The target is the MHD2 domain of human protein unc-13 homolog D.

Target sequence: EDAILPLMKFLEVELCYMNTNLVQENFSSLLTLLWTHTLTVLVEAAASQRSSSLASNRLKIALQNLEICFHAEGCGLPPKALHTATFQALQRDLELQAASSRELIRKY

Starting minibinder sequence: MTEEEKVTVFIYILFYRFLKALIEFLKGVIKQTNGKNKERLEKKLKELQKEKREVYEKHIKNA

Structure prediction before any mutation:
Amino acid sequence: EDAILPLMKFLEVELCYMNTNLVQENFSSLLTLLWTHTLTVLVEAAASQRSSSLASNRLKIALQNLEICFHAEGCGLPPKALHTATFQALQRDLELQAASSRELIRKY
Amino acid sequence: MTEEEKVTVFIYILFYRFLKALIEFLKGVIKQTNGKNKERLEKKLKELQKEKREVYEKHIKNA
Repeated sequence: EDAILPLMKFLEVELCYMNTNLVQENFSSLLTLLWTHTLTVLVEAAASQRSSSLASNRLKIALQNLEICFHAEGCGLPPKALHTATFQALQRDLELQAASSRELIRKY
Repeated sequence: MTEEEKVTVFIYILFYRFLKALIEFLKGVIKQTNGKNKERLEKKLKELQKEKREVYEKHIKNA
């Protein structure tokens, strides 16, 4: 969360800059490349942290926030480009791992 | 390193990879750009290169 906020701010600033300064084809290619890197890193992180429900919840929230950044309210990648098979598998895995943590917390 | 700290490192690794990708992509754009626009993009490139170095040194090198 602490690190995710600086990353989200960086993305907002830099992707806005690139959107203004690149032709649309180049900008779309850049977004796709960065999204691929996002999923690759988060898949590795999820595998590494499978035994920690709290870490999985952080990764779930990070994935949610990054999806919002890359969609950019319709100015970025469309849902079809964001919701690849890799994304769907990662999202499901993180939801299941995080649910274990929420189940313990929701004992109220 | 705690599991929470490991997630933070993964997020900075992603930050670094974004900077690396942006730098390489921008270098390609600069080759096709002339004049004042090229100068503006070259300044941006230097800023990104500095930030990439800082992210690595501060958050990745010793993690």

All structures and outcomes here are computed predictions, with nothing measured in a lab.

## Variant 1: Glu3Leu

Q: Binder Glu3, in helix 1, hydrogen-bonds to target Gln49 and touches target Ser52. How does Glu3Leu change binding?

A: It leaves predicted binding about as is, so the starting design remains the baseline. The leucine keeps only the contact with target Ser52, suggesting that the hydrogen bond is dispensable.

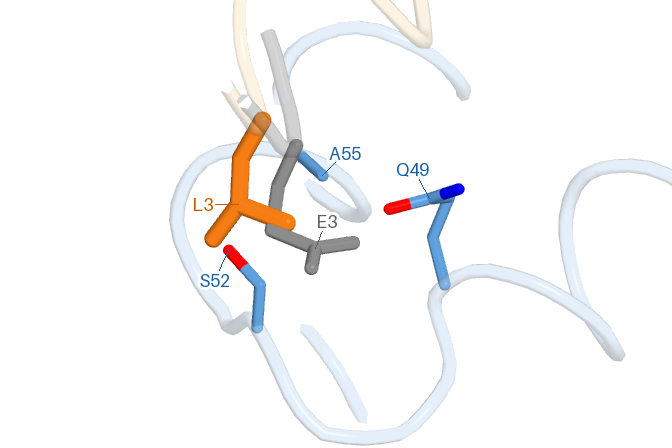
Glu3Leu, with the old side chain in gray, the new one in orange, and target Gln49, Ser52 and Ala55 in blue. These views use one predicted model apiece and draw its polar contacts as dashes; the discussion ignores those that don't recur across predictions.

## Variant 2: Ile11Trp/Glu51Phe

Q: Binder Ile11, in helix 1, rests against target Ala3, Ile4 and Leu7. Binder Glu51, in helix 2, touches target Phe10 near the like-charged target Glu14. Where does Ile11Trp/Glu51Phe stand relative to the baseline?

A: Behind it in predicted binding. The tryptophan trades target Leu7 for Leu42 and Ala62, the phenylalanine still touches target Phe10, and binder Glu4 loses target Arg58. The bulky tryptophan may displace the start of helix 1, though either edit could be responsible.

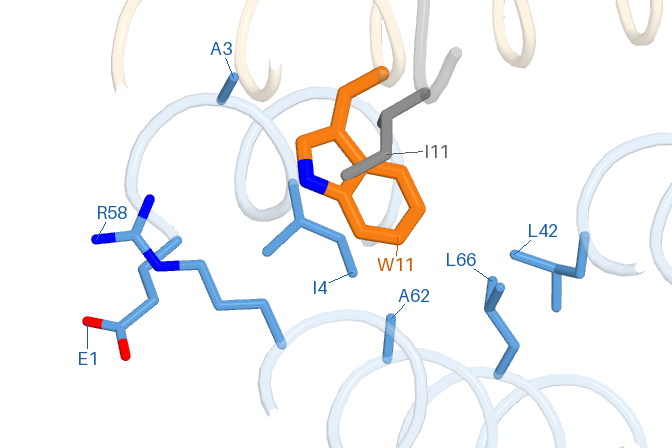
Ile11Trp among target Ala3, Ile4, Leu42, Arg58 and Ala62.

## Variant 3: Ile11Phe

Q: Should I expect Ile11Phe, at the same site beside target Ala3, Ile4 and Leu7, to leave binding intact or change it?

A: Expect it to stay intact, and the baseline is unchanged. The ring gives up target Leu7 and reaches target Leu59 and Ala62, apparently an even exchange of nonpolar contacts.

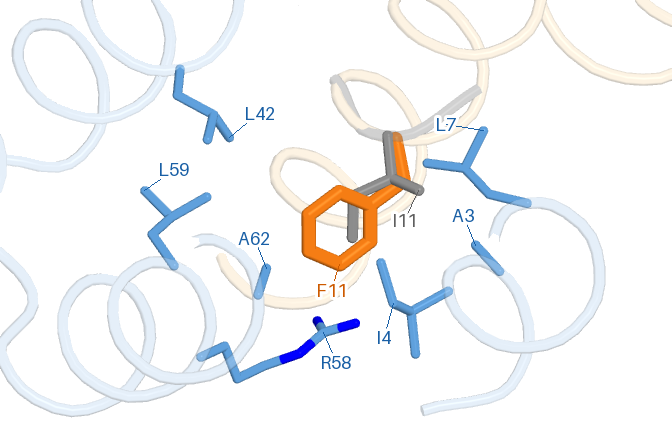
Ile11Phe with target Ala3, Ile4, Leu7, Leu59 and Ala62.

## Variant 4: Phe15His

Q: Binder Phe15, in helix 1, lies against target Pro6, Leu7 and Phe10. How would you rate Phe15His?

A: Beneficial, by prediction, and this becomes the baseline. The histidine stays against target Leu7 and Phe10, while binder Glu4 shifts its packing from target Arg58 to Leu54. A smaller, more polar ring may fit better, but the contacts do not clearly explain the gain.

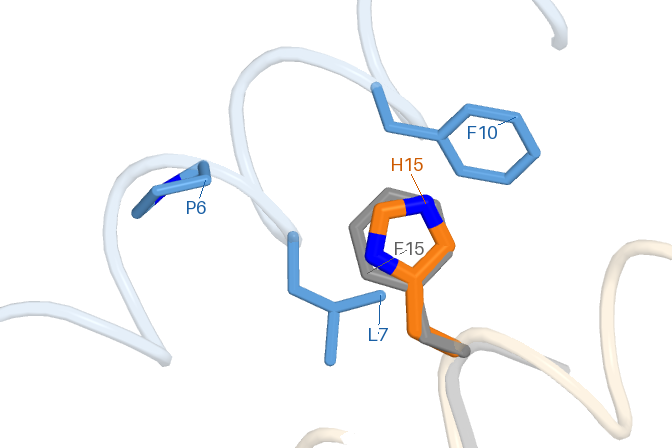
Phe15His beside target Pro6, Leu7 and Phe10.

## Variant 5: Arg17Ser

Q: Binder Arg17, in helix 1, hydrogen-bonds to target His37 and leans on target Val41. Does the Arg17Ser variant hold onto the target as well as before?

A: No, it is predicted to hold on less well. The serine still bonds to target His37 but no longer reaches target Val41. Arginine's length or charge therefore probably matters more than that bond.

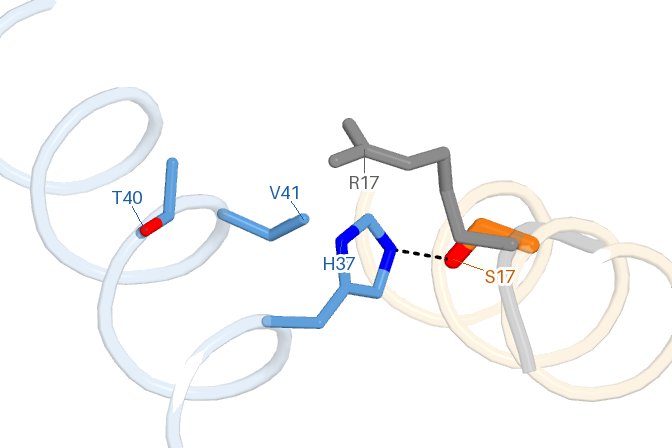
Arg17Ser near target His37, Thr40 and Val41.

## Variant 6: Leu26Arg/Lys44Leu/Lys46Glu

Q: Binder Leu26, in helix 1, touches target Met18. In helix 2, binder Lys44 forms a salt bridge with target Glu14 and lies along target Tyr17, while binder Lys46 has no lasting contact. What does Leu26Arg/Lys44Leu/Lys46Glu do to binding?

A: It erodes predicted binding. The arginine takes over target Glu14 and Tyr17 but leaves target Met18, the new leucine only grazes that tyrosine, and the glutamate finds no partner. Moving the salt bridge may not repay the lost packing, although the edits cannot be separated.

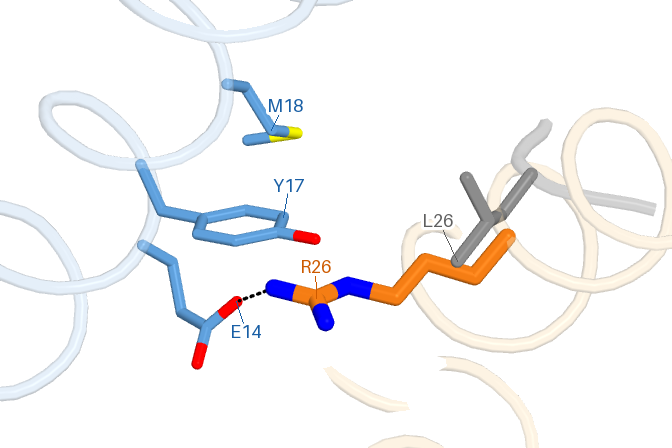
Leu26Arg with target Glu14, Tyr17 and Met18.

## Variant 7: Phe10Met

Q: Binder Phe10, in helix 1, covers target Glu44, Ala45 and Ser48. Where does Phe10Met stand against the baseline?

A: Level with it in modelled binding. The methionine keeps target Ala45 and turns toward target Val41 and Leu42, where its flexible, nonpolar chain may make up for the missing ring.

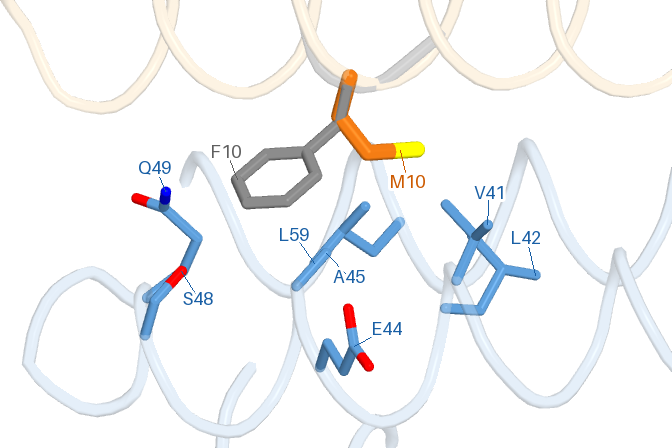
Phe10Met among target Val41, Leu42, Glu44, Ala45 and Ser48.

## Variant 8: Phe10Glu

Q: Phe10Glu replaces the same binder ring, over target Glu44, Ala45 and Ser48, with an acid. Should I expect binding to change?

A: No, predicted binding is about the same. The glutamate touches only target Ala45, and binder Tyr12 gains a hydrogen bond to target Glu1. With both methionine and glutamate tolerated, binder position 10 seems not to need a ring.

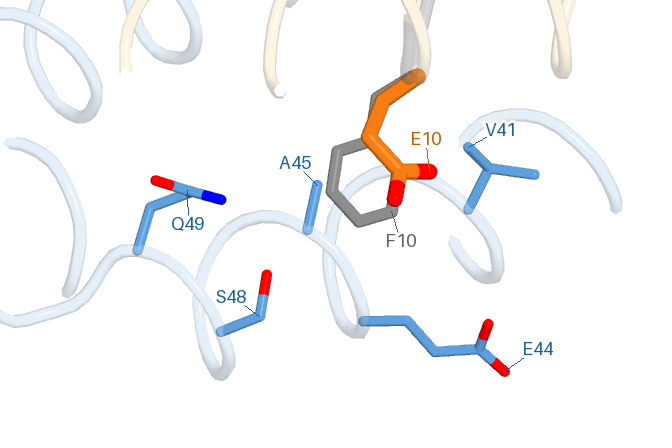
Phe10Glu near target Glu44, Ala45 and Ser48.

## Variant 9: Thr8Tyr/Arg40Thr/Leu41Phe

Q: Binder Thr8, in helix 1, hydrogen-bonds to target Arg58. In helix 2, binder Arg40 bonds to target Asn21 and binder Leu41 touches target Tyr17. How would you rate Thr8Tyr/Arg40Thr/Leu41Phe?

A: Neutral, by prediction, so nothing is carried forward. Both hydrogen bonds go, and the new threonine merely brushes target Tyr17. Added packing may compensate: the new tyrosine meets target Glu1, Asp2 and Ala3, and the phenylalanine spans target Tyr17 and Asn21.

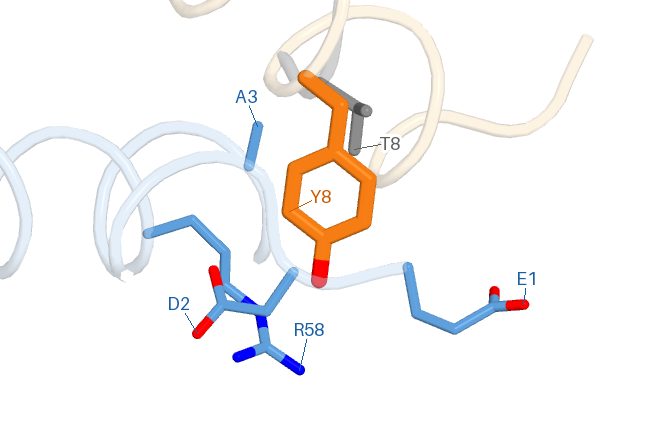
Thr8Tyr with target Glu1, Asp2, Ala3 and Arg58.

## Variant 10: Thr8Asn/Leu14Glu/His15Phe

Q: In helix 1, binder Thr8 bonds to target Arg58, binder Leu14 nestles among target Leu7, Thr38 and Val41, and binder His15 meets target Leu7 and Phe10. Does Thr8Asn/Leu14Glu/His15Phe hold on as well as the baseline?

A: No, its predicted hold is far weaker. The asparagine and phenylalanine keep their predecessors' partners, while the glutamate loses target Leu7 and hydrogen-bonds to target Thr38. Putting a charge in this largely nonpolar site is probably costly, but the variant also undoes the favorable Phe15His.

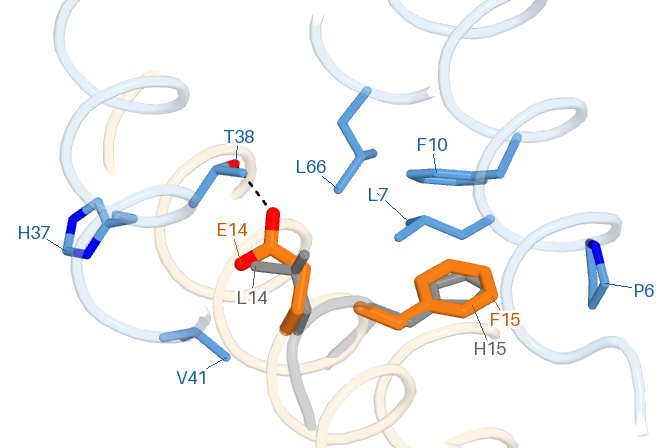
Leu14Glu and His15Phe among target Leu7, Phe10, Thr38 and Val41.

## Variant 11: Ile11Phe/Phe18Ser/Leu41Phe

Q: Binder Ile11 touches target Ala3, Ile4 and Leu7, and binder Leu41 touches target Tyr17. Binder Phe18, in helix 1, sits among target Leu7, Phe10, Leu11, Leu34 and Phe70. How does Ile11Phe/Phe18Ser/Leu41Phe change binding?

A: It boosts predicted binding slightly and becomes the baseline. Binder Phe11 again reaches target Leu59 and Ala62, and binder Phe41 spreads across target Tyr17, Asn21 and Leu22. The serine hardly meets the target. The new rings may offset that loss, but the contacts do not readily explain a net gain.

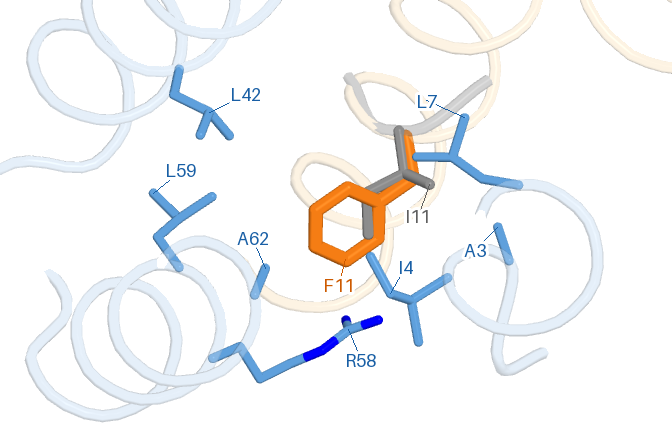
Ile11Phe beside target Ala3, Ile4, Leu7, Leu59 and Ala62.

## Variant 12: Lys6Gln

Q: Binder Lys6, in helix 1, rests on target Gln49. Where does Lys6Gln stand relative to the baseline?

A: Level with it in computed binding. The glutamine adds a hydrogen bond to target Gln49, but binder Thr8 loses its bond to target Arg58, so small gains and losses may cancel.

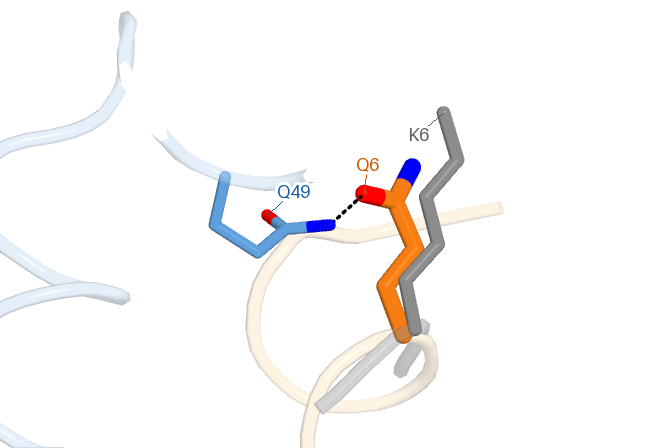
Lys6Gln next to target Gln49.

## Variant 13: Arg40Lys/Leu48Ile

Q: In helix 2, binder Arg40 hydrogen-bonds to target Asn21 and binder Leu48 touches target Glu14. Should I expect Arg40Lys/Leu48Ile to leave binding intact or change it?

A: Expect it to remain intact, and neither edit is kept. The lysine preserves the bond, while the isoleucine only skims target Glu14 and Met18. Both edits conserve side-chain chemistry, which probably explains the tolerance.

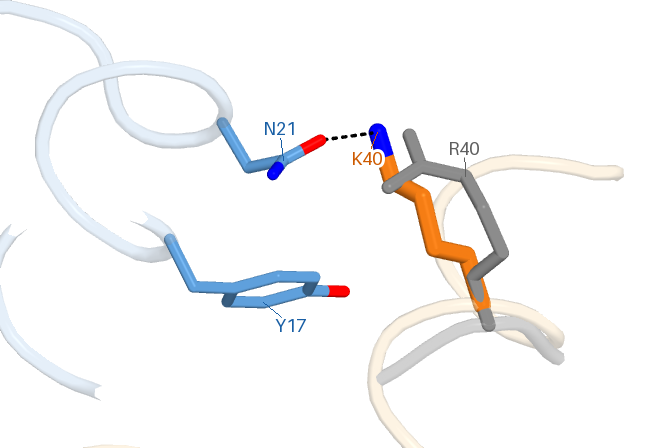
Arg40Lys with target Tyr17 and Asn21.

## Variant 14: His15Met/Phe25Leu/Lys44Leu

Q: Binder His15 touches target Pro6, Leu7 and Phe10, and binder Phe25, late in helix 1, covers target Asn26, Ser29, Leu30 and Leu33. Binder Lys44 pairs with target Glu14 beside target Tyr17. How would you rate His15Met/Phe25Leu/Lys44Leu?

A: Very harmful, by prediction. The methionine loses target Phe10, binder Leu25 touches only target Leu22 and Leu30, and binder Leu44 cannot form the salt bridge. Any of these could contribute, and the earlier variant containing Lys44Leu also fell behind.

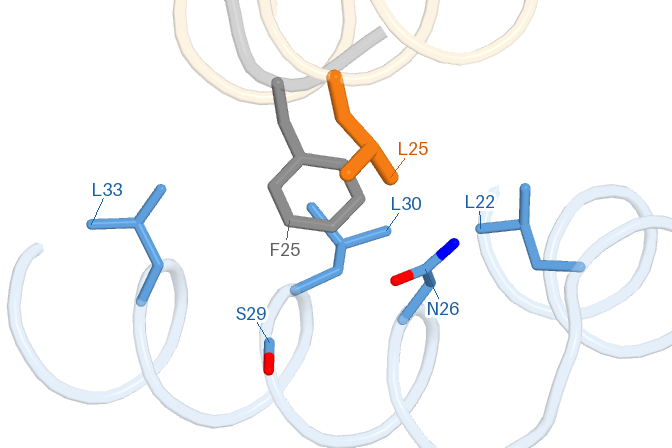
Phe25Leu among target Leu22, Asn26, Ser29, Leu30 and Leu33.

## Variant 15: Phe11Leu/Arg40Lys

Q: Binder Phe11 contacts target Ala3, Ile4, Leu59 and Ala62, and binder Arg40 bonds to target Asn21. Does Phe11Leu/Arg40Lys hold on as well as before?

A: Yes, and slightly better by prediction, making it the baseline. The leucine keeps only target Ala3 and Ile4, and the lysine retains the hydrogen bond. No added contact explains the gain, and neither edit is tested alone.

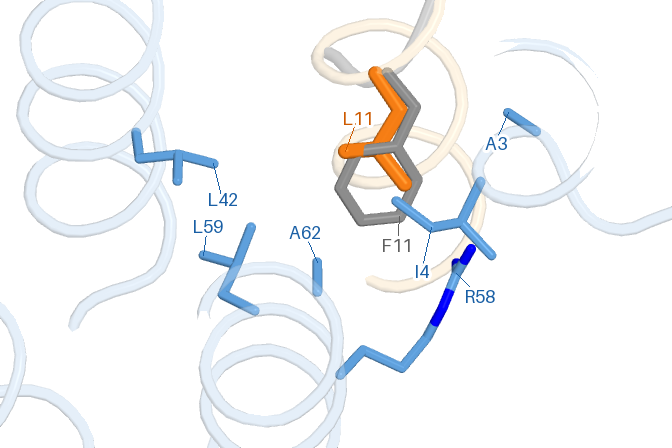
Phe11Leu with target Ala3, Ile4, Leu59 and Ala62.

## Variant 16: Glu24Lys/Lys52Glu

Q: Neither binder Glu24, in helix 1, nor binder Lys52, in helix 2, consistently touches the target. What does Glu24Lys/Lys52Glu do to binding?

A: It leaves predicted binding much as it is. The new residues also stay clear of the target, which is probably why reversing their charges matters little.

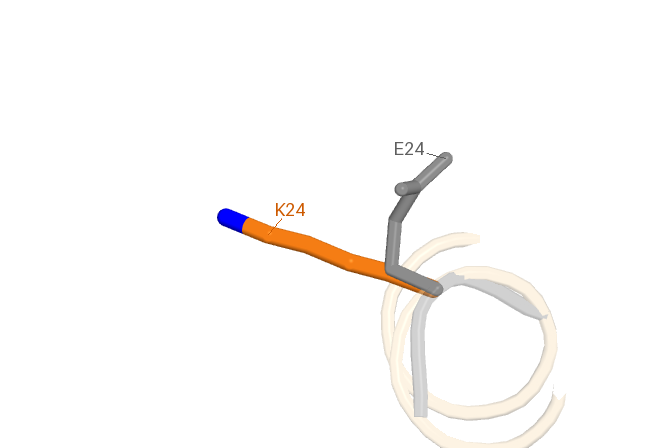
Glu24Lys, with no target residue close enough to be drawn.

## Variant 17: Thr8Asp/Val29Glu

Q: Toward opposite ends of helix 1, binder Thr8 bonds to target Arg58 and binder Val29 touches target Leu22. Where does Thr8Asp/Val29Glu stand against the baseline?

A: Level with it in predicted binding. The aspartate forms a salt bridge with target Arg58 and the glutamate hydrogen-bonds to target Asn26, but binder Arg17 loses a salt bridge with target Glu44. That loss, and the cost of stripping water from the new charges, may cancel the gains.

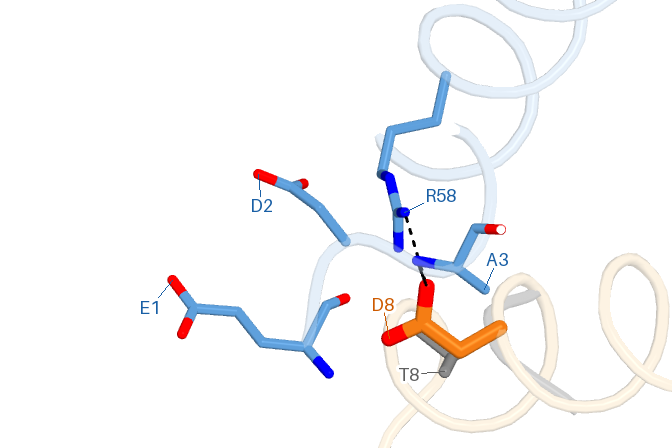
Thr8Asp near target Glu1, Asp2, Ala3 and Arg58.

## Variant 18: Phe25Tyr/Phe41Tyr/Glu51Tyr

Q: Binder Phe25 covers target Asn26, Ser29, Leu30 and Leu33, binder Phe41 spans target Tyr17, Asn21 and Leu22, and binder Glu51 lies near target Glu14. Should I expect Phe25Tyr/Phe41Tyr/Glu51Tyr to change binding?

A: Yes, the predicted change is for the worse. Binder Tyr25 hydrogen-bonds to target Ser29 and the backbone of target Asn26. Binder Tyr41 bonds to the backbone of target Asn21 but loses target Tyr17 and Leu22, and binder Tyr51 touches target Phe10. The new bonds may not repay the lost packing, though no single edit can be blamed.

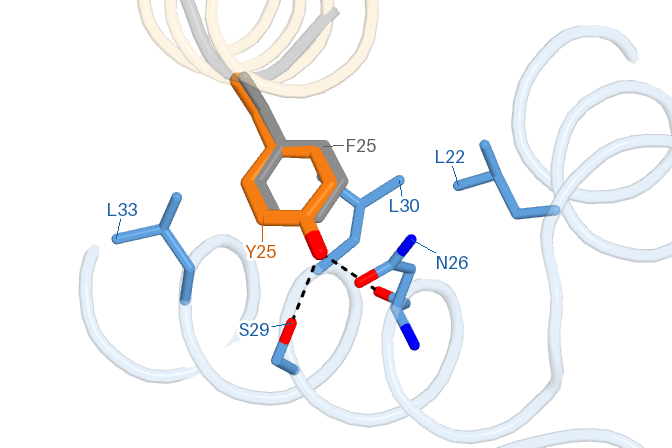
Phe25Tyr beside target Asn26, Ser29, Leu30 and Leu33.

## The resulting design

Variant 15 is the best overall and is predicted to bind far better than the starting design. Relative to that start, it carries Ile11Leu/Phe15His/Phe18Ser/Arg40Lys/Leu41Phe.

Final sequence: MTEEEKVTVFLYILHYRSLKALIEFLKGVIKQTNGKNKEKFEKKLKELQKEKREVYEKHIKNA

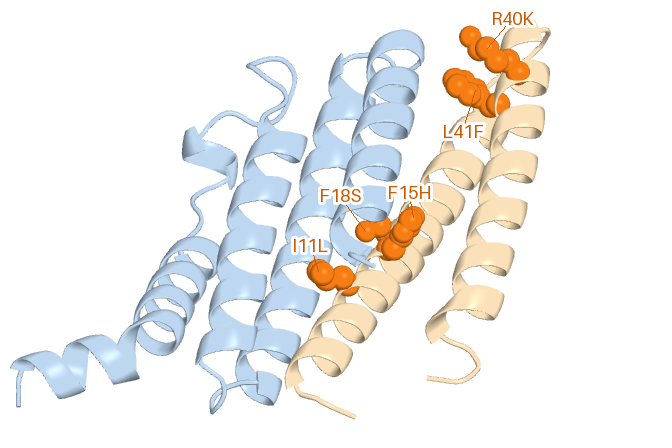
The whole final complex, with the target in pale blue, the binder in pale orange and the side chains that differ from the start as orange spheres.

## What this target wants

The predictions favor a largely nonpolar face on binder helix 1. It places leucine at position 11 against target Ala3 and Ile4, leucine at 14 against target Leu7, Thr38 and Val41, and phenylalanine at 25 against target Leu30 and Leu33. Binder Val7, Leu19 and Leu22 also line this face but are untested. The clearest preferences, each shown by a single edit, are histidine over phenylalanine at binder position 15 and arginine over serine at 17.

On binder helix 2, the predictions favor a hydrogen-bond donor at 40 for target Asn21, phenylalanine at 41 across target Tyr17 and Leu22, and lysine at 44 to pair with target Glu14. This evidence comes from combined edits and is less certain.

Binder positions 3, 6, 8, 10, 24, 29 and 52 tolerate the changes seen in neutral variants, and extra hydrogen bonds bring no reliable predicted gain. The predictions argue against shortening binder Arg17 to serine. More tentatively, they disfavor tryptophan at binder position 11, an acid at 14, replacing the residues at 25 or 26, leucine at 44, and an aromatic ring at 51.